Nanobody mutations at a loop-rich site on a Nudix hydrolase domain-containing protein

How does a binder grip a surface made mostly of loops, where charged side chains, nonpolar groups and exposed backbone lie side by side? Any polar group it takes out of water needs a new partner, and any loop it holds still costs entropy. This site on a Nudix hydrolase domain-containing protein poses that problem with loops near both ends of the chain and a stretch of helix.

Target sequence: MRWRTGRQKPTAGRRPRQAARTVVLSPEGEVFLFRSDNSEIGVHWSAPGGGLEPGESPIEGALRELHEETGWTDLRPGPLLCTWEHDFTWHGTPVRQHEHIFLTHGPRREPGDVAAVHRVDGILGWRWWTSAELAAPDVAPLWPPNLADLLAAVRAAAPDPIEPVQLGYVPNRAPSEGA

Starting nanobody (VHH) sequence: QVQLVESGGGLVQAGGSLRLSCAASGLPVLVSSPAWFRRAPGKEREFVAAITGLNGNTYYADSVKGRFTISRDHAKNTVSLQMNSLRPEDTAVYYCAANSNNNLPFPDDEDEYKFWGQGTRVTVSA

The two are predicted to dock like this:
Amino acid sequence: MRWRTGRQKPTAGRRPRQAARTVVLSPEGEVFLFRSDNSEIGVHWSAPGGGLEPGESPIEGALRELHEETGWTDLRPGPLLCTWEHDFTWHGTPVRQHEHIFLTHGPRREPGDVAAVHRVDGILGWRWWTSAELAAPDVAPLWPPNLADLLAAVRAAAPDPIEPVQLGYVPNRAPSEGA
Amino acid sequence: QVQLVESGGGLVQAGGSLRLSCAASGLPVLVSSPAWFRRAPGKEREFVAAITGLNGNTYYADSVKGRFTISRDHAKNTVSLQMNSLRPEDTAVYYCAANSNNNLPFPDDEDEYKFWGQGTRVTVSA
């Protein structure tokens, strides 16, 4: 009998949602992340991004969100880094979100005049993270949780892109699990 | 783009041990699906071992179960095969294989694997 790998997490009660993000790396290998606080999963850090609009491809959505949430109109999403799925509550609705995460490089800098966008999107803050901070054993919850491993592979392969990774379903880390 | 390079093969007496290593570039082994296959002289390539998923679930061919151990090393981005209690029938060229899909449905099927190394020769003398 052949082995068969299976899913561990049921999807009942989750509405599908498509999203895209762009991980921005500085020349020193730092990554730009936003802090948000979700009613189901708590505080987490994620790259600029969000849900796709009707008719948008993942790269189009990633581009739009990158520009809206940072003001860095000189940057565009580069190669696909990974896909993953995870569950949370978006505006009162339980969703299963499928994310396309793209990679790009840009200078270490502050976001532009985007405070109004951050208020609407529920973005509570931002910072640049070093690779050591991302790899720390007590790291805050990240989207995806495997971000440090992915970025280590990017560094090892530079300047070539890595093969995009299909992470599949990865549960969000609960705050008590990651403390 | 993705490169898999095997090492650690050689000549060993029956009952001995060897450790094979597969260095990967362009693919993070901790969040992908690596495996080992082998081809004995005059035979078809056969499954040896696989490690998949975030939990690192392992799968072994019946002929090697209990003697071989597959593992991943996050820091070195390598996958290894520890081979103990070696037998002359373990003589083969051993191939590292991988797929960027973290959750392969049939880890023992060579058609599931997208990337392959060049192989490393293991000879077990009587």

All complexes described here are computer models, and the binding outcomes are predictions drawn from them, not measurements. Residues are numbered sequentially along each chain, not by an antibody scheme. Each mutant is built on and compared with the reference, the best design so far, and replaces it only by ranking higher.

1. What does P105E, in the binder's CDR3, do to the starting design? Prediction: The mutant ranks higher. The starting design has no reliable pose for comparison, but Glu105 lies against target Arg4, forms a salt bridge with it and makes a backbone-to-backbone hydrogen bond with target Thr5. Charge pairing probably helps, as may the backbone NH that proline lacks. P105E is carried forward.

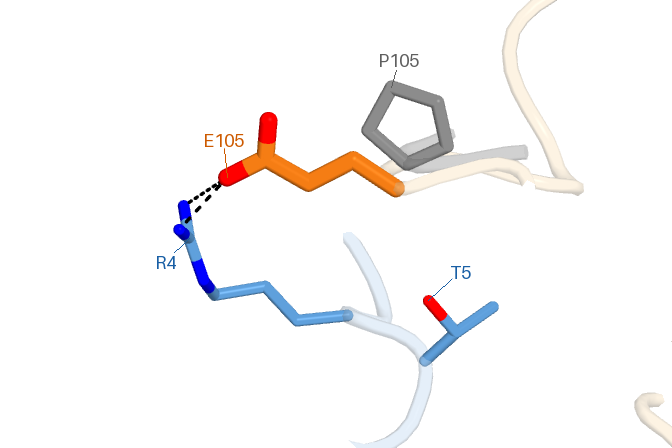
P105E beside target Arg4 and Thr5, with the old side chain in gray, the new one in orange and target residues in blue. Only one of the repeated predictions is pictured each time, with dashes for its possible hydrogen bonds; the text counts only contacts that most of the models share.

2. How does N101F, which puts an aromatic ring in CDR3, fare? Prediction: It ranks far lower. Binder Asn101 rests against target Gln166, whereas the mutant cannot be placed on the target with confidence. A bulky nonpolar ring may be a poor substitute for a small amide beside glutamine.

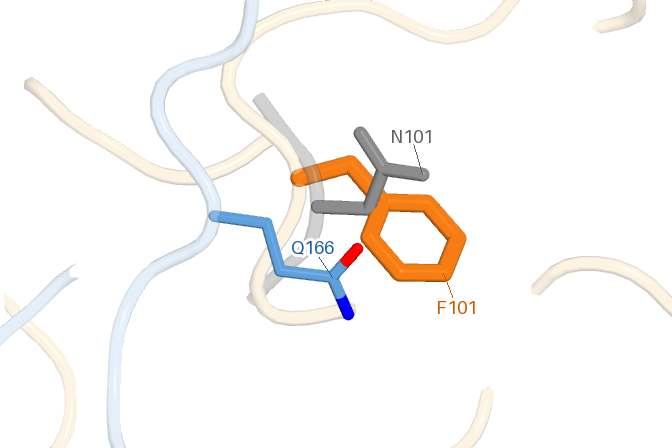
N101F, overlaid on the earlier design's pose, with target Gln166.

3. What follows when N102A shortens the next CDR3 side chain? Prediction: The mutation is predicted to stabilize the complex greatly. Asparagine and alanine both pair their backbone with that of target Gln166 and touch target Leu167, so the contacts do not explain the gain. Perhaps a methyl group suits the leucine while avoiding the cost of burying an amide. N102A joins P105E in the reference.

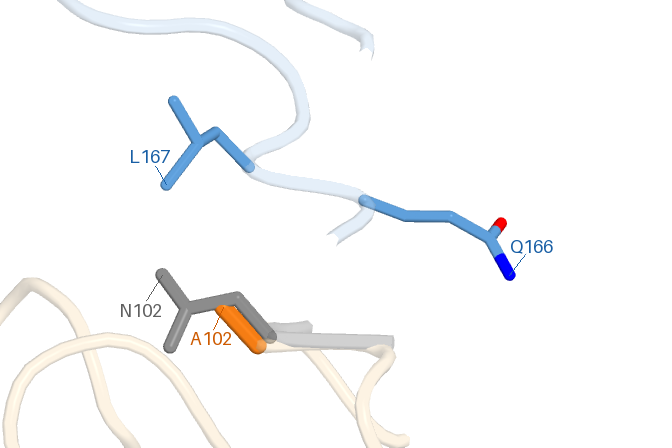
N102A with target Gln166 and Leu167.

4. Does it matter if L104T places a smaller, more polar residue in CDR3? Prediction: By the model, this mutant is less likely to bind. Either residue hydrogen-bonds through its backbone to target Thr5. Elsewhere, binder Thr52 gains contact with that threonine while binder Asp108 loses target Arg2, hinting at an unfavorable shift of the loop.

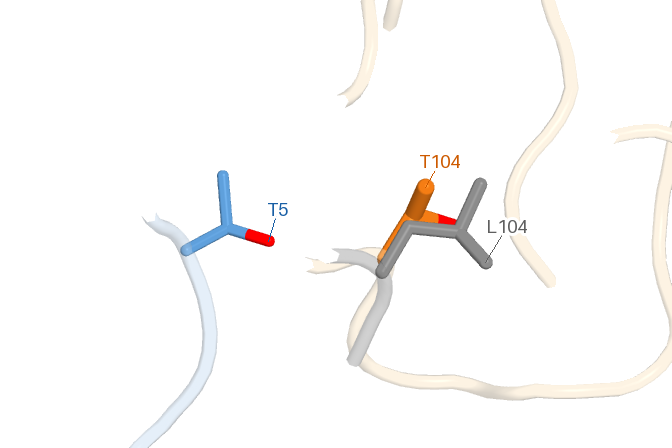
L104T with target Thr5.

5. What is the effect of adding an acid to CDR3 through S100E? Prediction: The mutant ranks far below the reference. Binder Ser100 hydrogen-bonds to the backbone of target Pro164 and pairs backbone to backbone with target Gln166. Glutamate yields no dependable pose, possibly because the chains run too close here to admit a long, charged group.

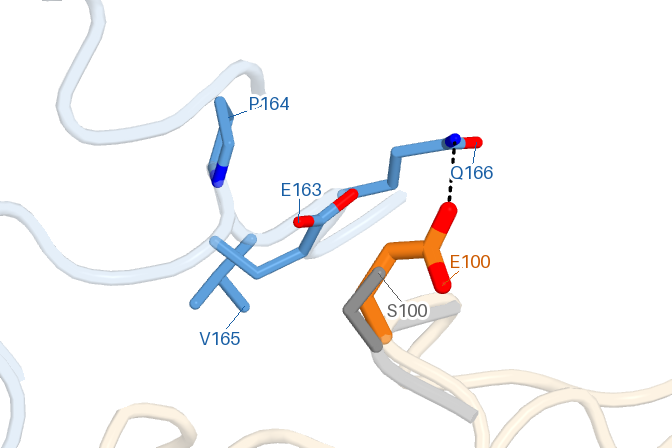
S100E with target Glu163, Pro164, Val165 and Gln166.

6. How does the complex respond to P107G, which removes a ring from CDR3? Prediction: The mutation is predicted to destabilize it. Binder Pro107 sits against target Trp3 and Thr5, which glycine only grazes. Binder Thr52 picks up target Thr5, but binder Phe106 parts from target Arg4. Proline probably supplies both nonpolar surface and useful stiffness.

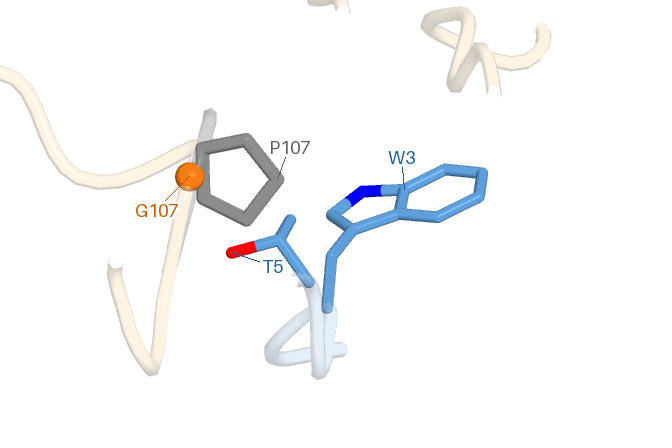
P107G with target Trp3 and Thr5.

7. In CDR1, V31T exchanges a methyl group for a hydroxyl. What results? Prediction: Binding becomes much less likely, by the model. Binder Val31 nestles among target Asn146, Val165 and Leu167, while the threonine mutant has no convincing pose. Since the two side chains are similar in shape, polarity in a largely nonpolar patch is the likely problem.

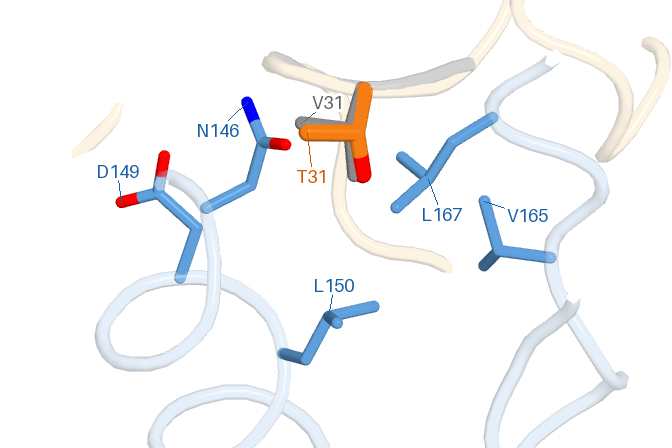
V31T, overlaid on the earlier design's pose, with target Asn146, Val165 and Leu167 among the residues shown.

8. Where does S100D, with a shorter acid in CDR3, rank? Prediction: It ranks far lower than the reference. Serine's hydrogen bonds to target Pro164 and Gln166 give way to an uncertain placement of the whole binder. Even a short carboxylate may crowd this spot or be repelled by backbone carbonyl oxygens.

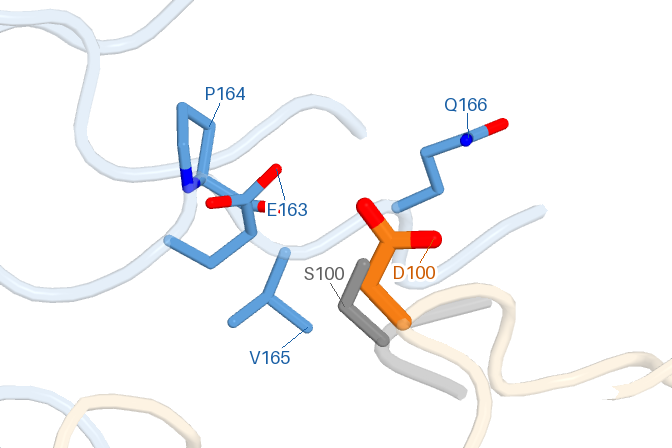
S100D with the target segment from Glu163 to Gln166.

9. What happens when A102Y enlarges the alanine in CDR3? Prediction: The mutation is predicted to destabilize the complex strongly. Tyrosine keeps the backbone bond to target Gln166 and the contact with target Leu167, and binder Val31 even gains target Leu150. These contacts leave the drop unexplained, though alanine's lead over both asparagine and tyrosine suggests that small size matters.

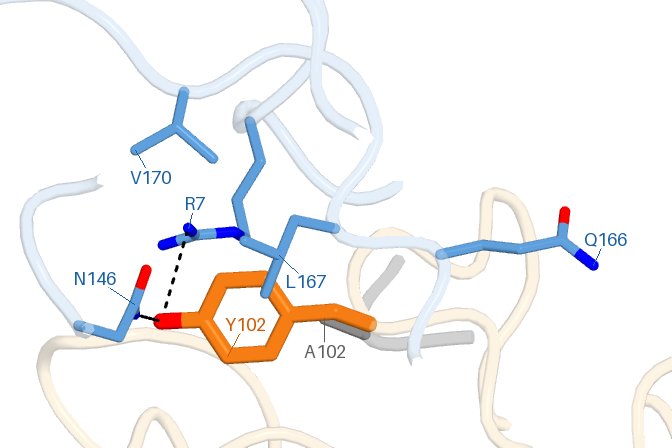
A102Y with target Arg7, Asn146, Gln166, Leu167 and Val170.

10. How does a small polar residue in CDR1, introduced by P28S, compare with proline? Prediction: The mutant ranks much lower. Binder Pro28 fits against target Ala153 and Val165, whereas serine only brushes target Asp149 and Ala153. Binder Ser100 gains contact with target Glu163 as binder Leu27 loses it. Binder Glu105 also loses its backbone pairing with target Thr5, and binder Asp108 its contact with target Arg2. Proline may therefore help seat the whole interface.

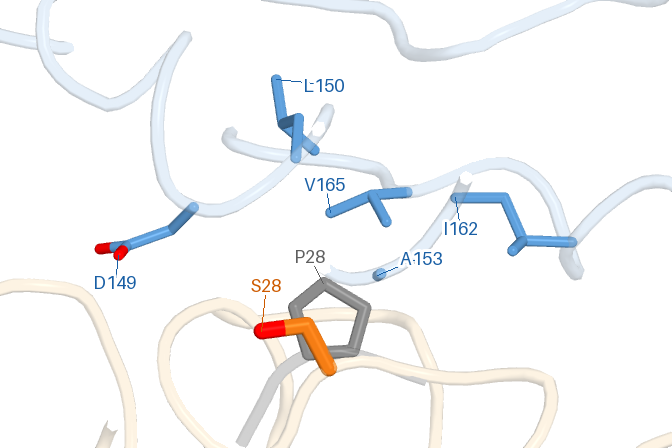
P28S with target Asp149, Leu150, Ala153, Ile162 and Val165.

11. What about P28I, which puts a branched hydrocarbon at the same CDR1 position? Prediction: By the model, the mutant is far less likely to bind. No trustworthy pose emerges to replace proline's fit against target Ala153 and Val165. Taken with serine, this suggests that the position needs proline's compact shape or backbone restraint, beyond nonpolar character alone.

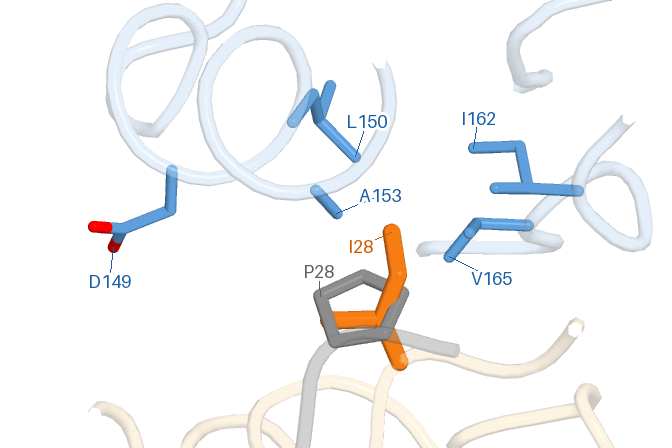
P28I with target Ala153, Val165 and nearby residues.

12. How does V31Y, bringing a phenol ring to CDR1, affect the ranking? Prediction: The mutant ranks lower. Tyrosine retains valine's contacts with target Asn146 and Leu167, and it touches and hydrogen-bonds to target Asp149, but it gives up target Val165. The polar bond apparently fails to repay the lost nonpolar fit. The ring's hydrophobic surface may explain why the penalty is milder than for threonine.

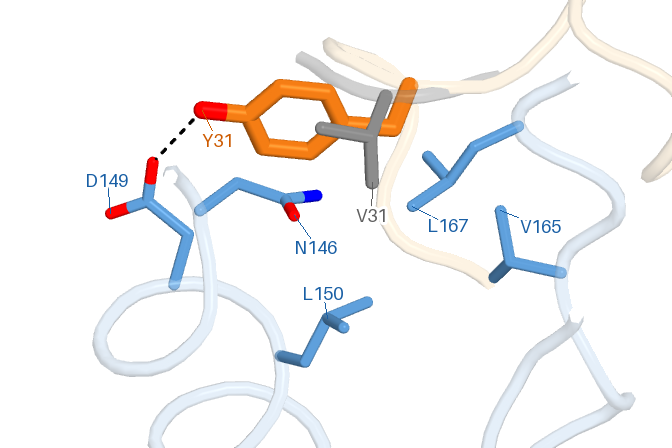
V31Y with target Asn146, Asp149, Leu150, Val165 and Leu167.

13. In CDR2, what comes of trading a hydrocarbon for an amide with L54N? Prediction: The trade is predicted to destabilize the complex. Binder Leu54 leans on target Leu167, while asparagine hydrogen-bonds to that residue's backbone instead. Leucine against leucine is plausibly worth more than a bond that must compete with water.

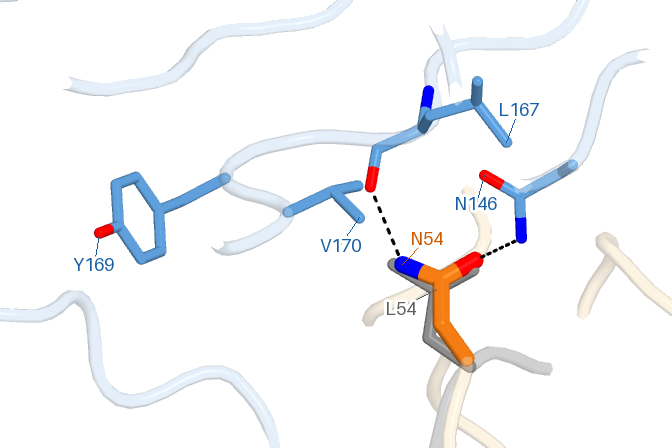
L54N with target Asn146, Leu167, Tyr169 and Val170.

14. What does F106D do by replacing a CDR3 ring with an acid? Prediction: The ranking is essentially unchanged. Binder Phe106 lies along target Arg4, whereas aspartate finds no lasting partner. Binder Phe47 and Tyr59 also leave target Trp3, and binder Leu104 loses its backbone bond to target Thr5. These contacts seem dispensable, or their loss is offset in some unseen way. The reference keeps Phe106.

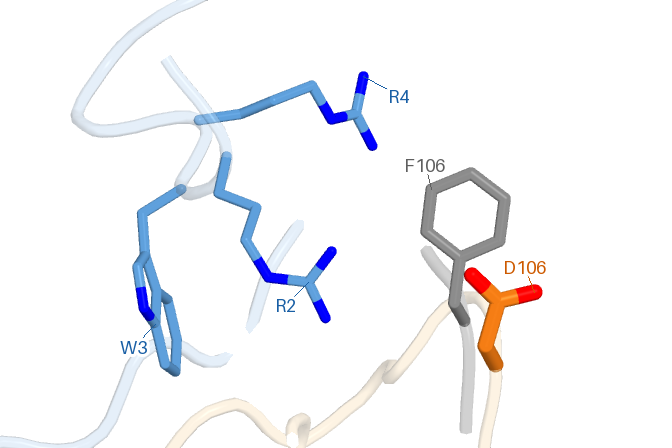
F106D with target Arg2, Trp3 and Arg4.

15. F115Y adds a hydroxyl at the end of CDR3. How does the mutant fare? Prediction: It ranks far lower. Both rings contact target Glu163, and tyrosine adds a hydrogen bond to it. Binder Phe47, Tyr59 and Leu104 lose the same contacts as in F106D, where the ranking holds, so those losses hardly account for the result. Stripping water from the hydroxyl and carboxylate may cost more than their bond returns.

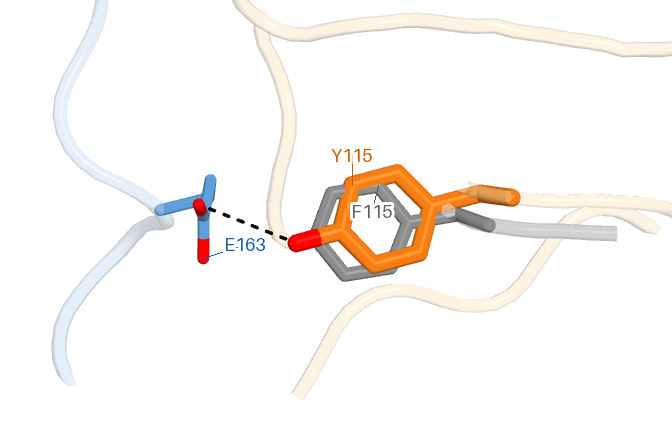
F115Y with target Glu163.

16. What happens when G26Y gives a CDR1 glycine position a large side chain? Prediction: The mutant is more likely to bind, by the model. Tyr26 preserves glycine's backbone pairing with target Glu163, settles against target Ala157 and Asp160, and hydrogen-bonds to the aspartate. This added surface seems to outweigh the contact lost between binder Phe47 and target Trp3. G26Y enters the reference.

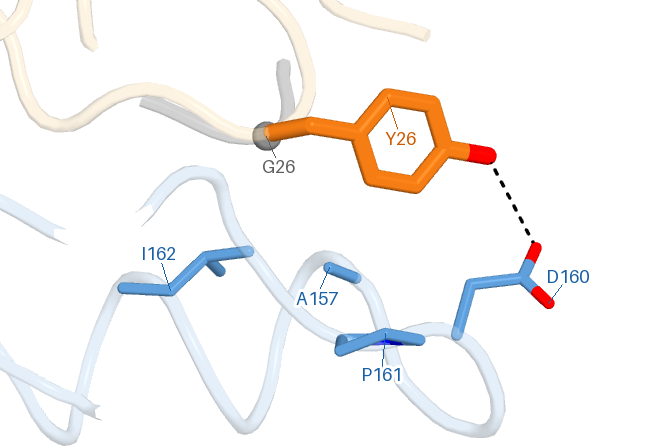
G26Y with target Ala157, Asp160, Pro161 and Ile162.

17. How does a positive charge in CDR3, from S100R, affect the complex? Prediction: The mutation is predicted to destabilize it severely. Serine bonds to the backbone of target Pro164 and Gln166, but arginine leaves the binder without a credible pose. Since both acids also rank far lower, limited room or the loss of serine's hydroxyl is a likelier cause than the sign of the charge.

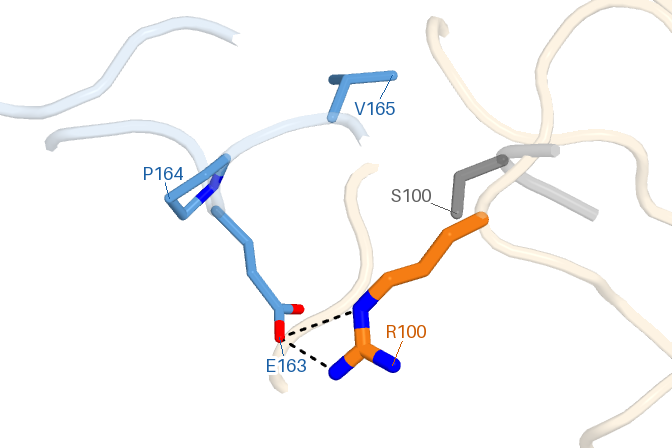
S100R with target Glu163, Pro164 and Val165.

The best design overall combines G26Y, N102A and P105E, and it ranks far higher than the start, with a confidently modeled interface.

Final sequence: QVQLVESGGGLVQAGGSLRLSCAASYLPVLVSSPAWFRRAPGKEREFVAAITGLNGNTYYADSVKGRFTISRDHAKNTVSLQMNSLRPEDTAVYYCAANSNANLEFPDDEDEYKFWGQGTRVTVSA

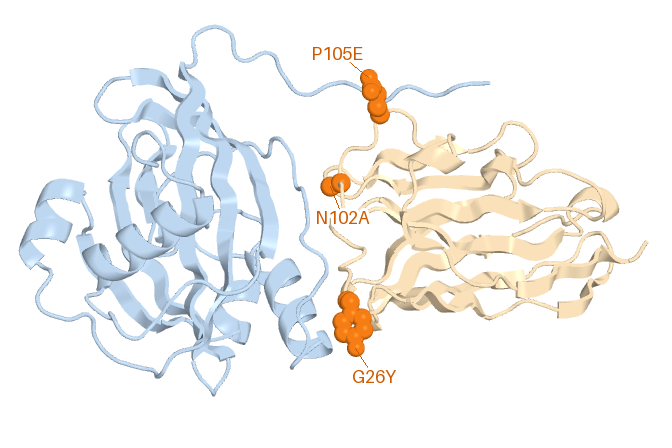
The whole final complex, with the target in pale blue, the binder in pale orange and side chains that differ from the start as orange spheres.

What, then, does this target want from a binder? Along its C-terminal loop, the predictions favor close backbone pairing supported by small side chains. Binder Ser100 and Ala102 both bond to the backbone of target Gln166, and between them Asn101 is preferred to an aromatic ring. Around target Ala153, Val165 and Leu167, they favor well-fitted nonpolar groups, supplied by binder Pro28, Val31 and Leu54. Aromatic rings suit particular spots: binder Tyr26 reaches target Ala157 and Asp160, and binder Phe115, without a hydroxyl, lies against target Glu163.

At the target's arginine-rich N-terminal end, the predictions favor an acid at binder position 105 to pair with target Arg4, with binder Leu104 and Pro107 retained nearby. A further acid at binder position 106 brings no gain. The final model also joins binder Asp109 to target Arg2 by a salt bridge and binder His74 to target Asp149 by a hydrogen bond, although no mutant tests either.

The predictions disfavor larger, charged residues at binder position 100, bulky rings at 101 and 102, and replacement of the prolines at 28 and 107. They also disfavor polar groups at binder positions 31, 54 and 115, even when those groups make a new hydrogen bond to the target.